Client: My target is intercellular adhesion protein R, with this sequence: MTQSVTENGTRGPAGHNVRDQIVDAAMQHFAHYGYEKTTVSDLARAIGFSKAYIYKFFESKQAIGEVICSTRLAMIMQHVEVAIADAPGASEQLRRLFRTLSVTGTELFFHERKTL

The starting minibinder is: SEKISPEDIKLIKILEDAIKAVEENFKNPKAKRLAKRLLRAFKRFKQTQGADSLRELIKLLRELLKDMNPKVFFVIFFIN

A model of the two together, with the target as the first chain:
């Protein structure tokens, strides 16, 4: 999976395809093994990249997690807005907001809460 | 609903504690302002325990979550 424009660390248009590959691998690995137990070395091994190459795109495991979270947060908040739009009062809005955050957040953040 | 349930009070305590725990970590200026307004709204809700103050809390919380740095959201709900 050689990138013609990444040899000296400079990213070209294909750079965000590699970045997306790293994010996808991280999502799968975090979901299977948990966020805390997954290392950048594990991700590198899983997709055939060097750890150094992953670090060209992300400063840390947490930076990878933040990209995953930003996309998921936007989707969660859209679901929250839909869920509370027809709630009959403030109490029901609160319960629907919290329930949607809890359910969707658990699914999106890899449910390995006991390892954190 | 006009009546504030014990479950509502429990959820509000959880949210208040979470916001207080991460308030200093907000880097987005809009999020910082919303968090301060939200903390004042928690105080008002504790004084009134009414539907209007709860409605204000929910409005500010929705705005904060929409503008929140993903790192802060991650800490609040999934890393601690």
């Amino acid at each position: 999976m050689t990138q013609s424009v990444t040899e000296n660390g400079t990213r070209g248009p294909a750079g965000h395809n590699v970045r997306d590959q790293i994010v996808d691998a991280a999502m799968q690995h975090f979901a299977h093994y948990g966020y805390e137990k997954t290392t950048v070395s594990d991700l590198a091994r899983a997709i055939g990249f060097s750890k150094a190459y992953i670090y060209k795109f992300f400063e840390s495991k947490q930076a990878i997690g933040e990209v995953i979270c930003s996309t998921r947060l936007a989707m969660i908040m859209q679901h929250v807005e839909v869920a509370i739009a027809d709630a009959p009062g403030a109490s029901e809005q609160l319960r629907r907001l919290f329930r949607t955050l809890s359910v969707t957040g658990t699914e999106l953040f890899f449910h390995e809460r006991k390892t954190l | 609903s006009e009546k504030i349930s014990p479950e509502d009070i429990k959820l509000i305590k959880i949210l208040e504690d979470a916001i207080k725990a991460v308030e200093e970590n907000f880097k987005n200026p809009k999020a910082k302002r919303l968090a301060k307004r939200l903390l004042r709204a928690f105080k008002r809700f504790k004084q009134t325990q009414g539907a209007d103050s709860l409605r204000e809390l929910i409005k500010l919380l929705r705005e904060l979550l929409k503008d929140m740095n993903p790192k802060v959201f991650f800490v609040i709900f999934f890393i601690n």

Where does it sit?

Consultant: On a largely helical, hydrophobic surface. Binder helix 1 lies against target Leu94, Arg95 and Phe98, helix 3 runs from target Ala90 toward Met77 and Glu81, and helix 4 reaches target Tyr35, Cys69 and Phe109. All structures and outcomes here are computed, with no experimental confirmation. Each trial is compared with the parent sequence, the best design up to that point.

Client: Is the variant with A51E and I58L a stronger binder than the parent sequence?

Consultant: Yes, it is predicted to be stronger, and both substitutions carry forward. In helix 3, Ala51 only grazes target Ala90, whereas Glu51 rests against it and hydrogen-bonds to its backbone. Leu58 keeps the contacts of Ile58 with target Ala90, Gln93 and Leu94. The new bond may help, but neither change is tested alone.

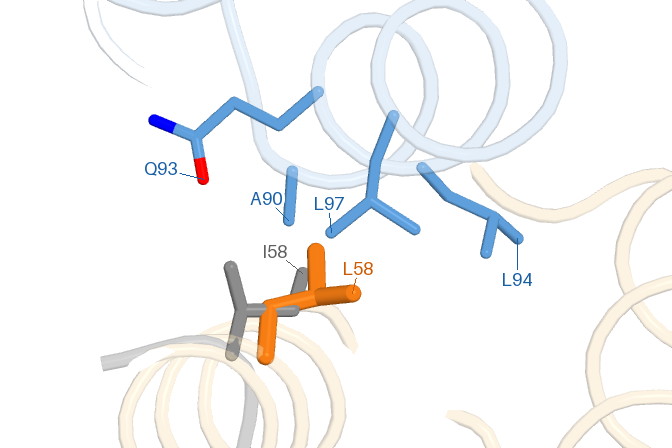
I58L beside target Ala90, Gln93, Leu94 and Leu97, with the old side chain gray, the new one orange and target residues blue. The close-ups each come from a single predicted structure, whose polar contacts are dashed; some don't hold up in repeat predictions, and the text doesn't count them.

Client: Is it true, as my colleague thinks, that I12F with R55E binds more poorly?

Consultant: Yes, far more poorly in the prediction, so both are dropped. Binder Ile12 touches target Leu94, and Arg55 skims target Ala90 and Gln93. The variant cannot be placed with confidence, so I cannot say whether the bulky ring or the charge reversal is responsible.

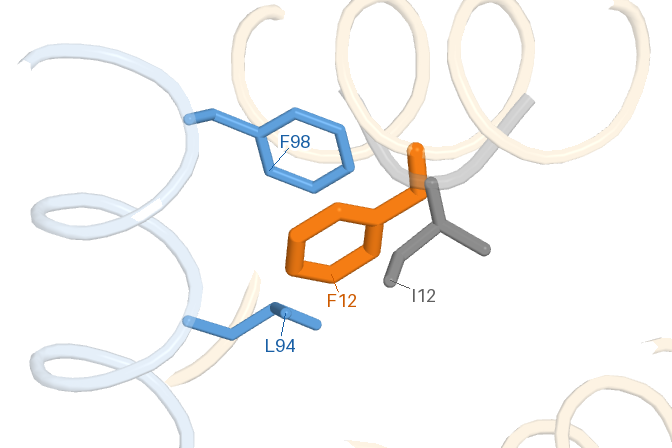
I12F with target Leu94 and Phe98.

Client: Is binding worse or better with K3S and F74Y?

Consultant: Neither; predicted binding is about unchanged, and the parent sequence stays. Binder loop residue 3 brushes target Ser91 either way. Phe74 in helix 4 lies against target Tyr35, Gly65 and Cys69, while Tyr74 finds no consistent partner. The contacts do not explain why that loss costs so little.

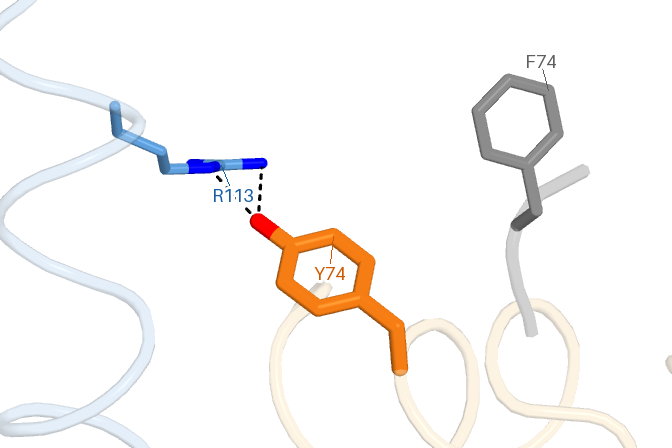
F74Y near target Arg113, with the old binder overlaid on the new pose.

Client: What happens to binding if we go with L11R and P70G?

Consultant: It is predicted to improve, and both are kept. Binder Arg11 retains the contacts of Leu11 with target Leu94 and Phe98, though it brings a positive charge near target Arg95. In the loop before helix 4, Pro70 rests against target Ser70, while Gly70 forms a backbone hydrogen bond to it. Glycine's flexibility may let the loop settle. Binder Phe77 also gains contact with target Gly105.

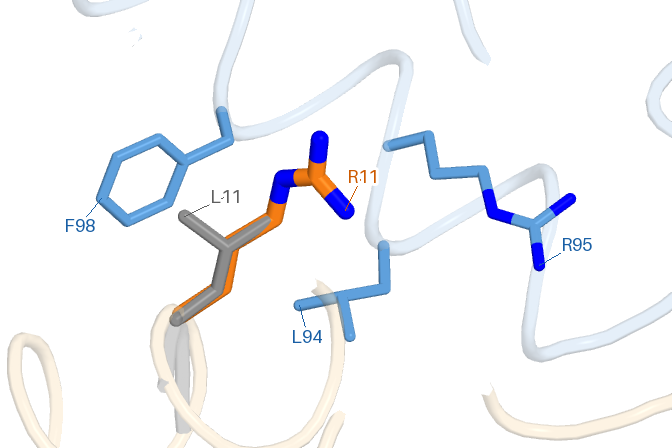
L11R with target Leu94, Arg95 and Phe98, the old binder overlaid on the new pose.

Client: Which direction does binding move with R11L?

Consultant: Nowhere; the prediction stays about flat, so Arg11 remains. Binder Leu11 removes the like-charge pairing and lies against target Leu94, Arg95 and Phe98, but the backbone hydrogen bond from binder Lys3 to Arg95 goes. Since this reversal costs little, P70G probably accounts for the previous gain.

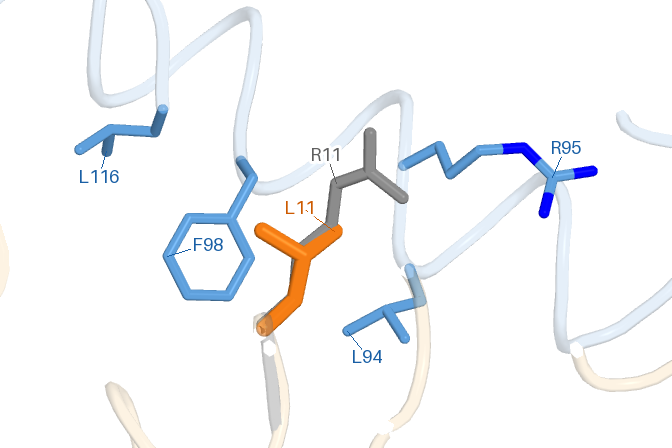
R11L with target Leu94, Arg95, Phe98 and Leu116.

Client: Predict the direction in which L58Y shifts affinity.

Consultant: Downward; affinity likely drops sharply, and Leu58 stays. The binder's leucine nestles against target Ala90, Gln93 and Leu94. Tyrosine trades these for target Ile84, and binder Lys66 loses target Met77 and Glu81. The ring is probably too large for a space that suits leucine or isoleucine.

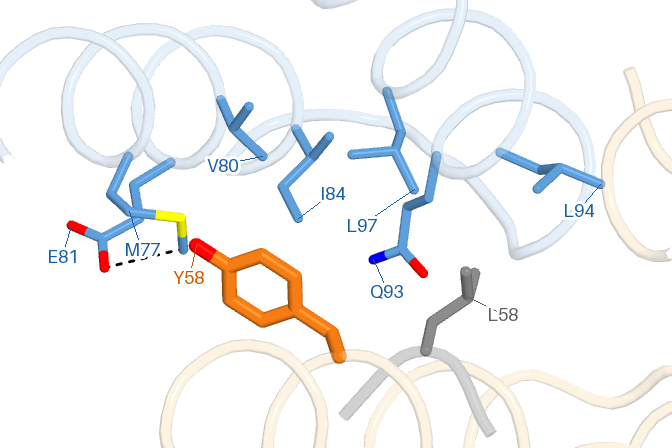
L58Y with target Ile84, Gln93, Leu94 and nearby residues.

Client: Is the variant with D8I and F78Y a stronger binder?

Consultant: No, it is predicted to be weaker and is set aside. Ile8 cannot make the salt bridge that binder Asp8 forms with target Arg95, and it loses target Leu94. Binder Tyr78 leaves target Tyr35, a partner of Phe78, but hydrogen-bonds to target Thr104 and the Leu101 backbone. The lost charge pair may outweigh those bonds, though the effects are not separated.

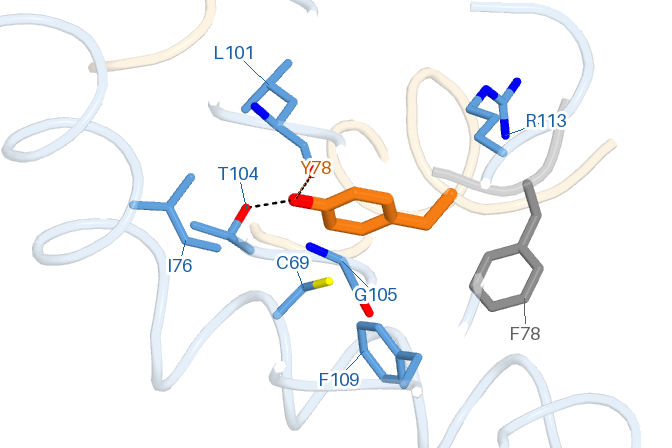
F78Y with target Leu101, Thr104, Phe109 and nearby residues.

Client: My colleague thinks A21H binds more poorly. Is that true?

Consultant: No, it is predicted to bind more strongly, and it joins the parent sequence. Neither Ala21 nor His21, in binder helix 1, touches the target consistently. Elsewhere, binder Arg62 gains target Leu97, while binder Lys71 loses its salt bridge to target Glu66. These shifts offer no clear explanation, so the effect may be indirect.

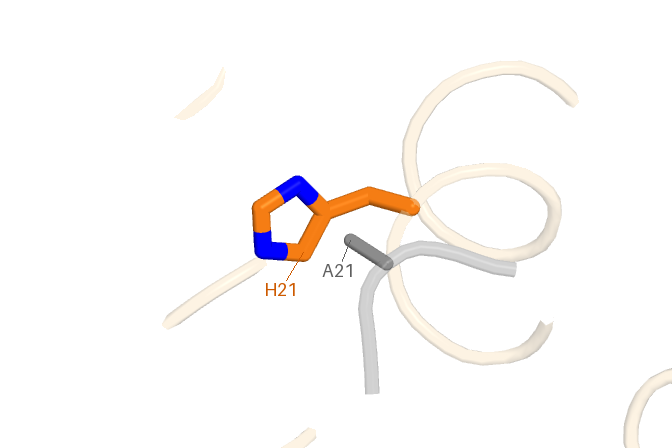
A21H, with no target residue close enough to draw.

Client: Is binding worse or better with L54A?

Consultant: Far worse, by the prediction, so Leu54 stays. In helix 3 it rests on target Ala90. Ala54 touches Ala90 and Ser91, but the whole binder shifts, and its Asp8 loses target Leu94. The leucine's bulk seems to set how the binder sits.

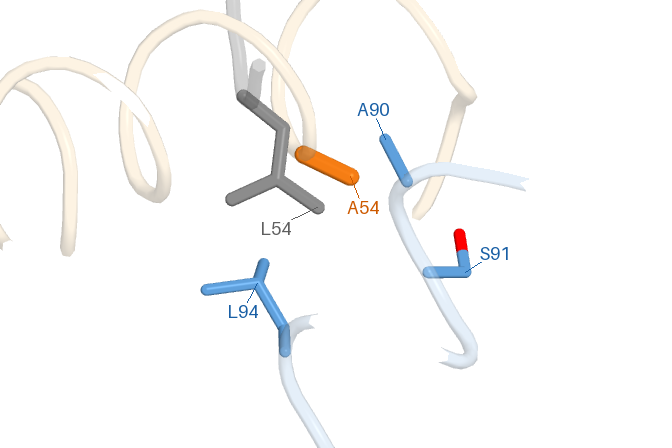
L54A with target Ala90, Ser91 and Leu94.

Client: What happens if we go with R62Y and F77Y?

Consultant: Predicted binding gets weaker, and neither is kept. Binder Arg62 lays its long chain along target Met77, Ile84 and Leu97 and forms a salt bridge with Glu81; Tyr62 keeps only Met77. Binder Tyr77 holds on to target Gly105 and Phe109 and gains Leu101, but gives up the contacts of Phe77 with Ser102, Thr106 and Phe110. Either change could contribute.

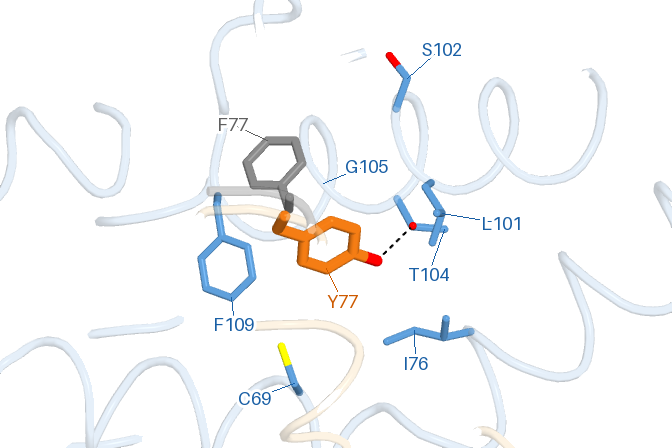
F77Y with target Leu101, Ser102, Gly105, Phe109 and nearby residues.

Client: Which direction does binding move with R11L, now that His21 is present?

Consultant: Nowhere; it is computed to stay roughly level, and Arg11 remains. Binder Leu11 adds packing with target Leu94 and Arg95 to the existing Phe98 contact, while binder Lys3 again loses its backbone bond. Either side chain seems able to cover Phe98.

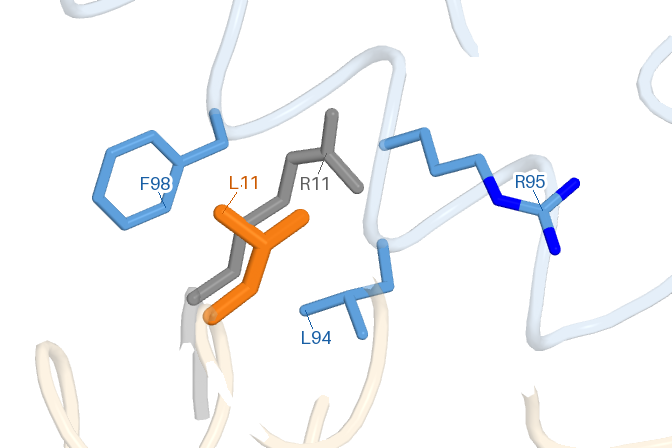
R11L with target Leu94, Arg95 and Phe98.

Client: Predict how L60A shifts affinity.

Consultant: Downward; affinity likely drops, so Leu60 stays. Neither residue has a lasting target contact, yet binder Arg62 loses target Leu97 and binder Phe73 loses target Thr104 and Gly105, despite gains elsewhere. Leu60 may support helix 3 within the binder's own fold.

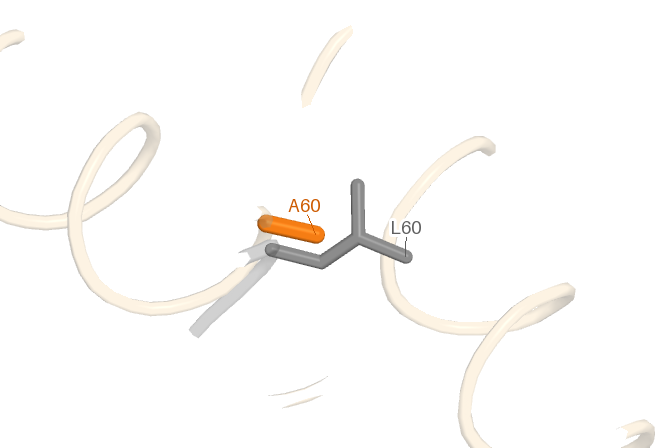
L60A, with no target residue near enough to show.

Client: Is the R62I variant a stronger binder?

Consultant: No, it is predicted to be weaker, and Arg62 stays. Binder Ile62 hardly reaches target Met77, Ile84 and Leu97, and cannot pair with Glu81. Taken with the tyrosine variant, this suggests that the spot favors a long, flexible chain with a positive tip.

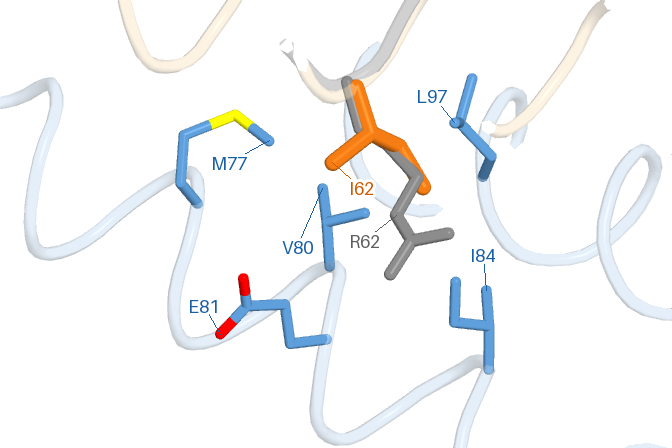
R62I with target Met77, Glu81, Ile84 and Leu97.

Client: Is my colleague right that I4F with L54A binds more poorly?

Consultant: Yes, the prediction agrees, and both are dropped. Binder Ile4, in a loop, only grazes target Ser91, whereas Phe4 lies against Ser91, Arg95 and Phe98. Binder Ala54 still touches target Ala90, but the binder moves, and its Asp8 and Ile12 lose target Leu94. The added ring apparently cannot make up for the missing leucine.

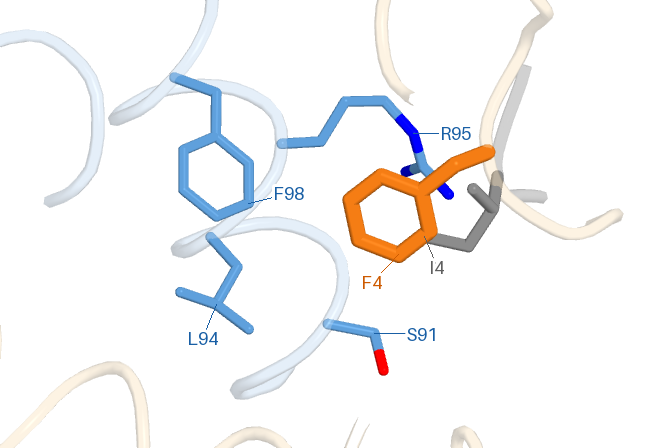
I4F with target Ser91, Leu94, Arg95 and Phe98, the old binder overlaid on the new pose.

Client: Is binding worse or better with R11L and L54A together?

Consultant: Much worse in the prediction, so the parent sequence stands. Binder Leu11 keeps target Phe98, and Ala54 meets target Ala90 and Ser91, but the pose slips and binder Asp8 loses its packing on target Leu94 and Arg95. As R11L alone changes little, L54A is the likely cause.

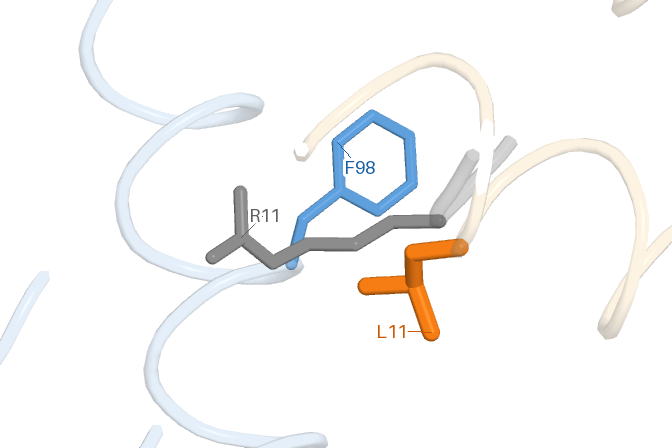
R11L with target Phe98, the old binder overlaid on the new pose.

Client: What happens if we go with L15M and L54A?

Consultant: Binding is expected to weaken, and neither is kept. Binder Met15 touches target Phe98 just as Leu15 does. Ala54 again sits by target Ala90 and Ser91 with the binder displaced, which points once more to the shortened side chain.

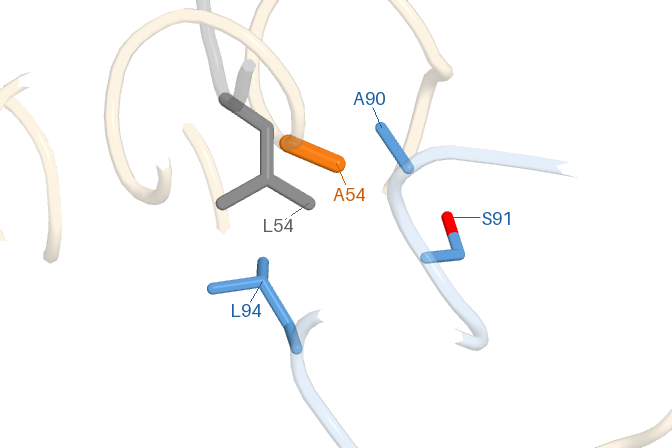
L54A with target Ala90, Ser91 and Leu94.

Client: Which direction does binding move with K3Y?

Consultant: Nowhere; predicted binding is about the same, and Lys3 stays. Binder Tyr3 makes the same hydrogen bond to target Arg95 through its backbone, which may be why the side chain matters little. Binder Glu51 loses its bond to target Ala90 without evident cost.

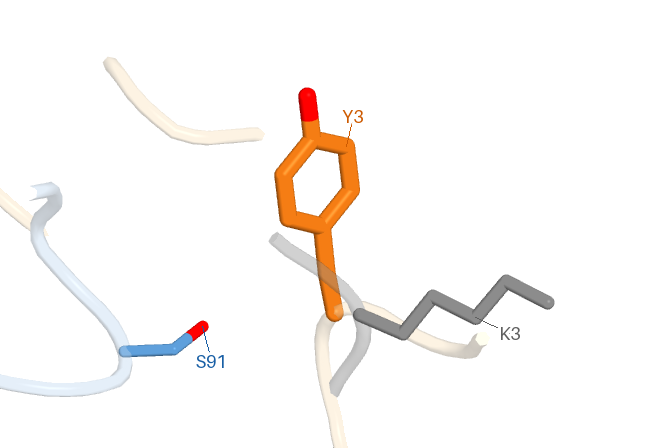
K3Y near target Ser91.

Client: Predict how F73I with F77I shifts affinity.

Consultant: Downward; affinity likely falls a long way, and both are rejected. In helix 4, Ile73 keeps target Cys69 and Ile76 and adds Leu73, but loses the reach of Phe73 to Leu101, Thr104 and Gly105. Binder Ile77 retains only target Gly105, and binder Phe78 loses target Tyr35. Smaller, branched side chains probably cannot cover this surface as flat rings do, though each one's share is unknown.

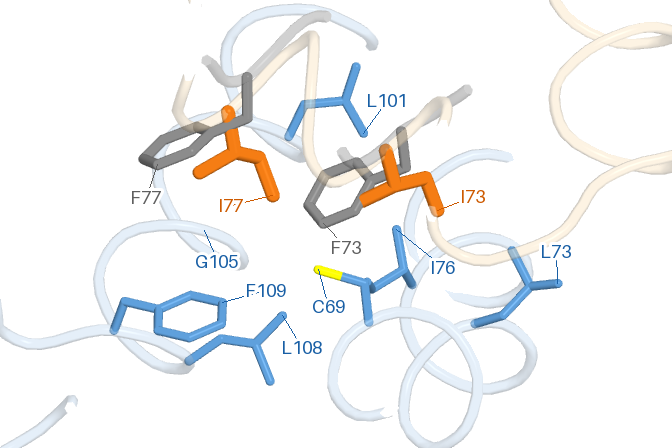
F73I and F77I with target Cys69, Ile76, Leu101, Gly105, Phe109 and nearby residues.

Client: Which design comes out best?

Consultant: The one carrying L11R, A21H, A51E, I58L and P70G. It is predicted to bind far better than the start, with a confidently modelled interface: SEKISPEDIKRIKILEDAIKHVEENFKNPKAKRLAKRLLRAFKRFKQTQGEDSLRELLKLLRELLKDMNGKVFFVIFFIN

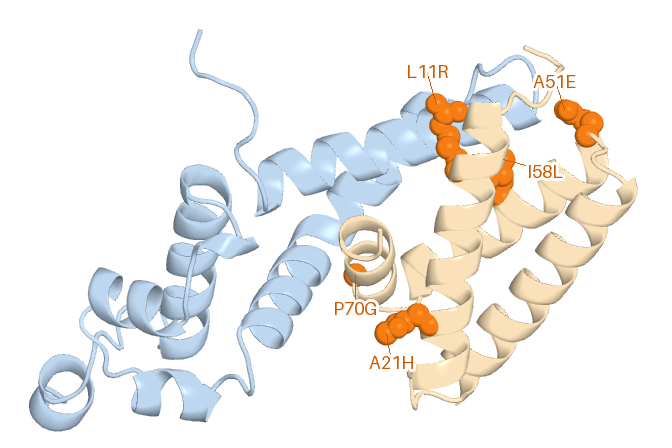
The final complex, with the target pale blue, the binder pale orange and side chains that differ from the start as orange spheres.

Client: So what does this target want from a binder?

Consultant: The predictions favor leucine at binder position 54 against target Ala90, a similarly sized aliphatic residue at 58 beside target Leu94, and arginine at 62 reaching target Glu81. They also favor phenylalanines at binder positions 73 and 77 around target Gly105 and Asp8 paired with target Arg95, although that evidence comes from combined substitutions.

In the binder, Gly70 probably helps and Glu51 may, while His21 and Leu60 appear to matter indirectly. Positions 3 and 11 tolerate the alternatives tried. The predictions argue against shrinking 54 or 60, putting tyrosine at 58, removing the long, charged side chain at 62, stripping the rings from 73 and 77 together, or combining I12F with R55E.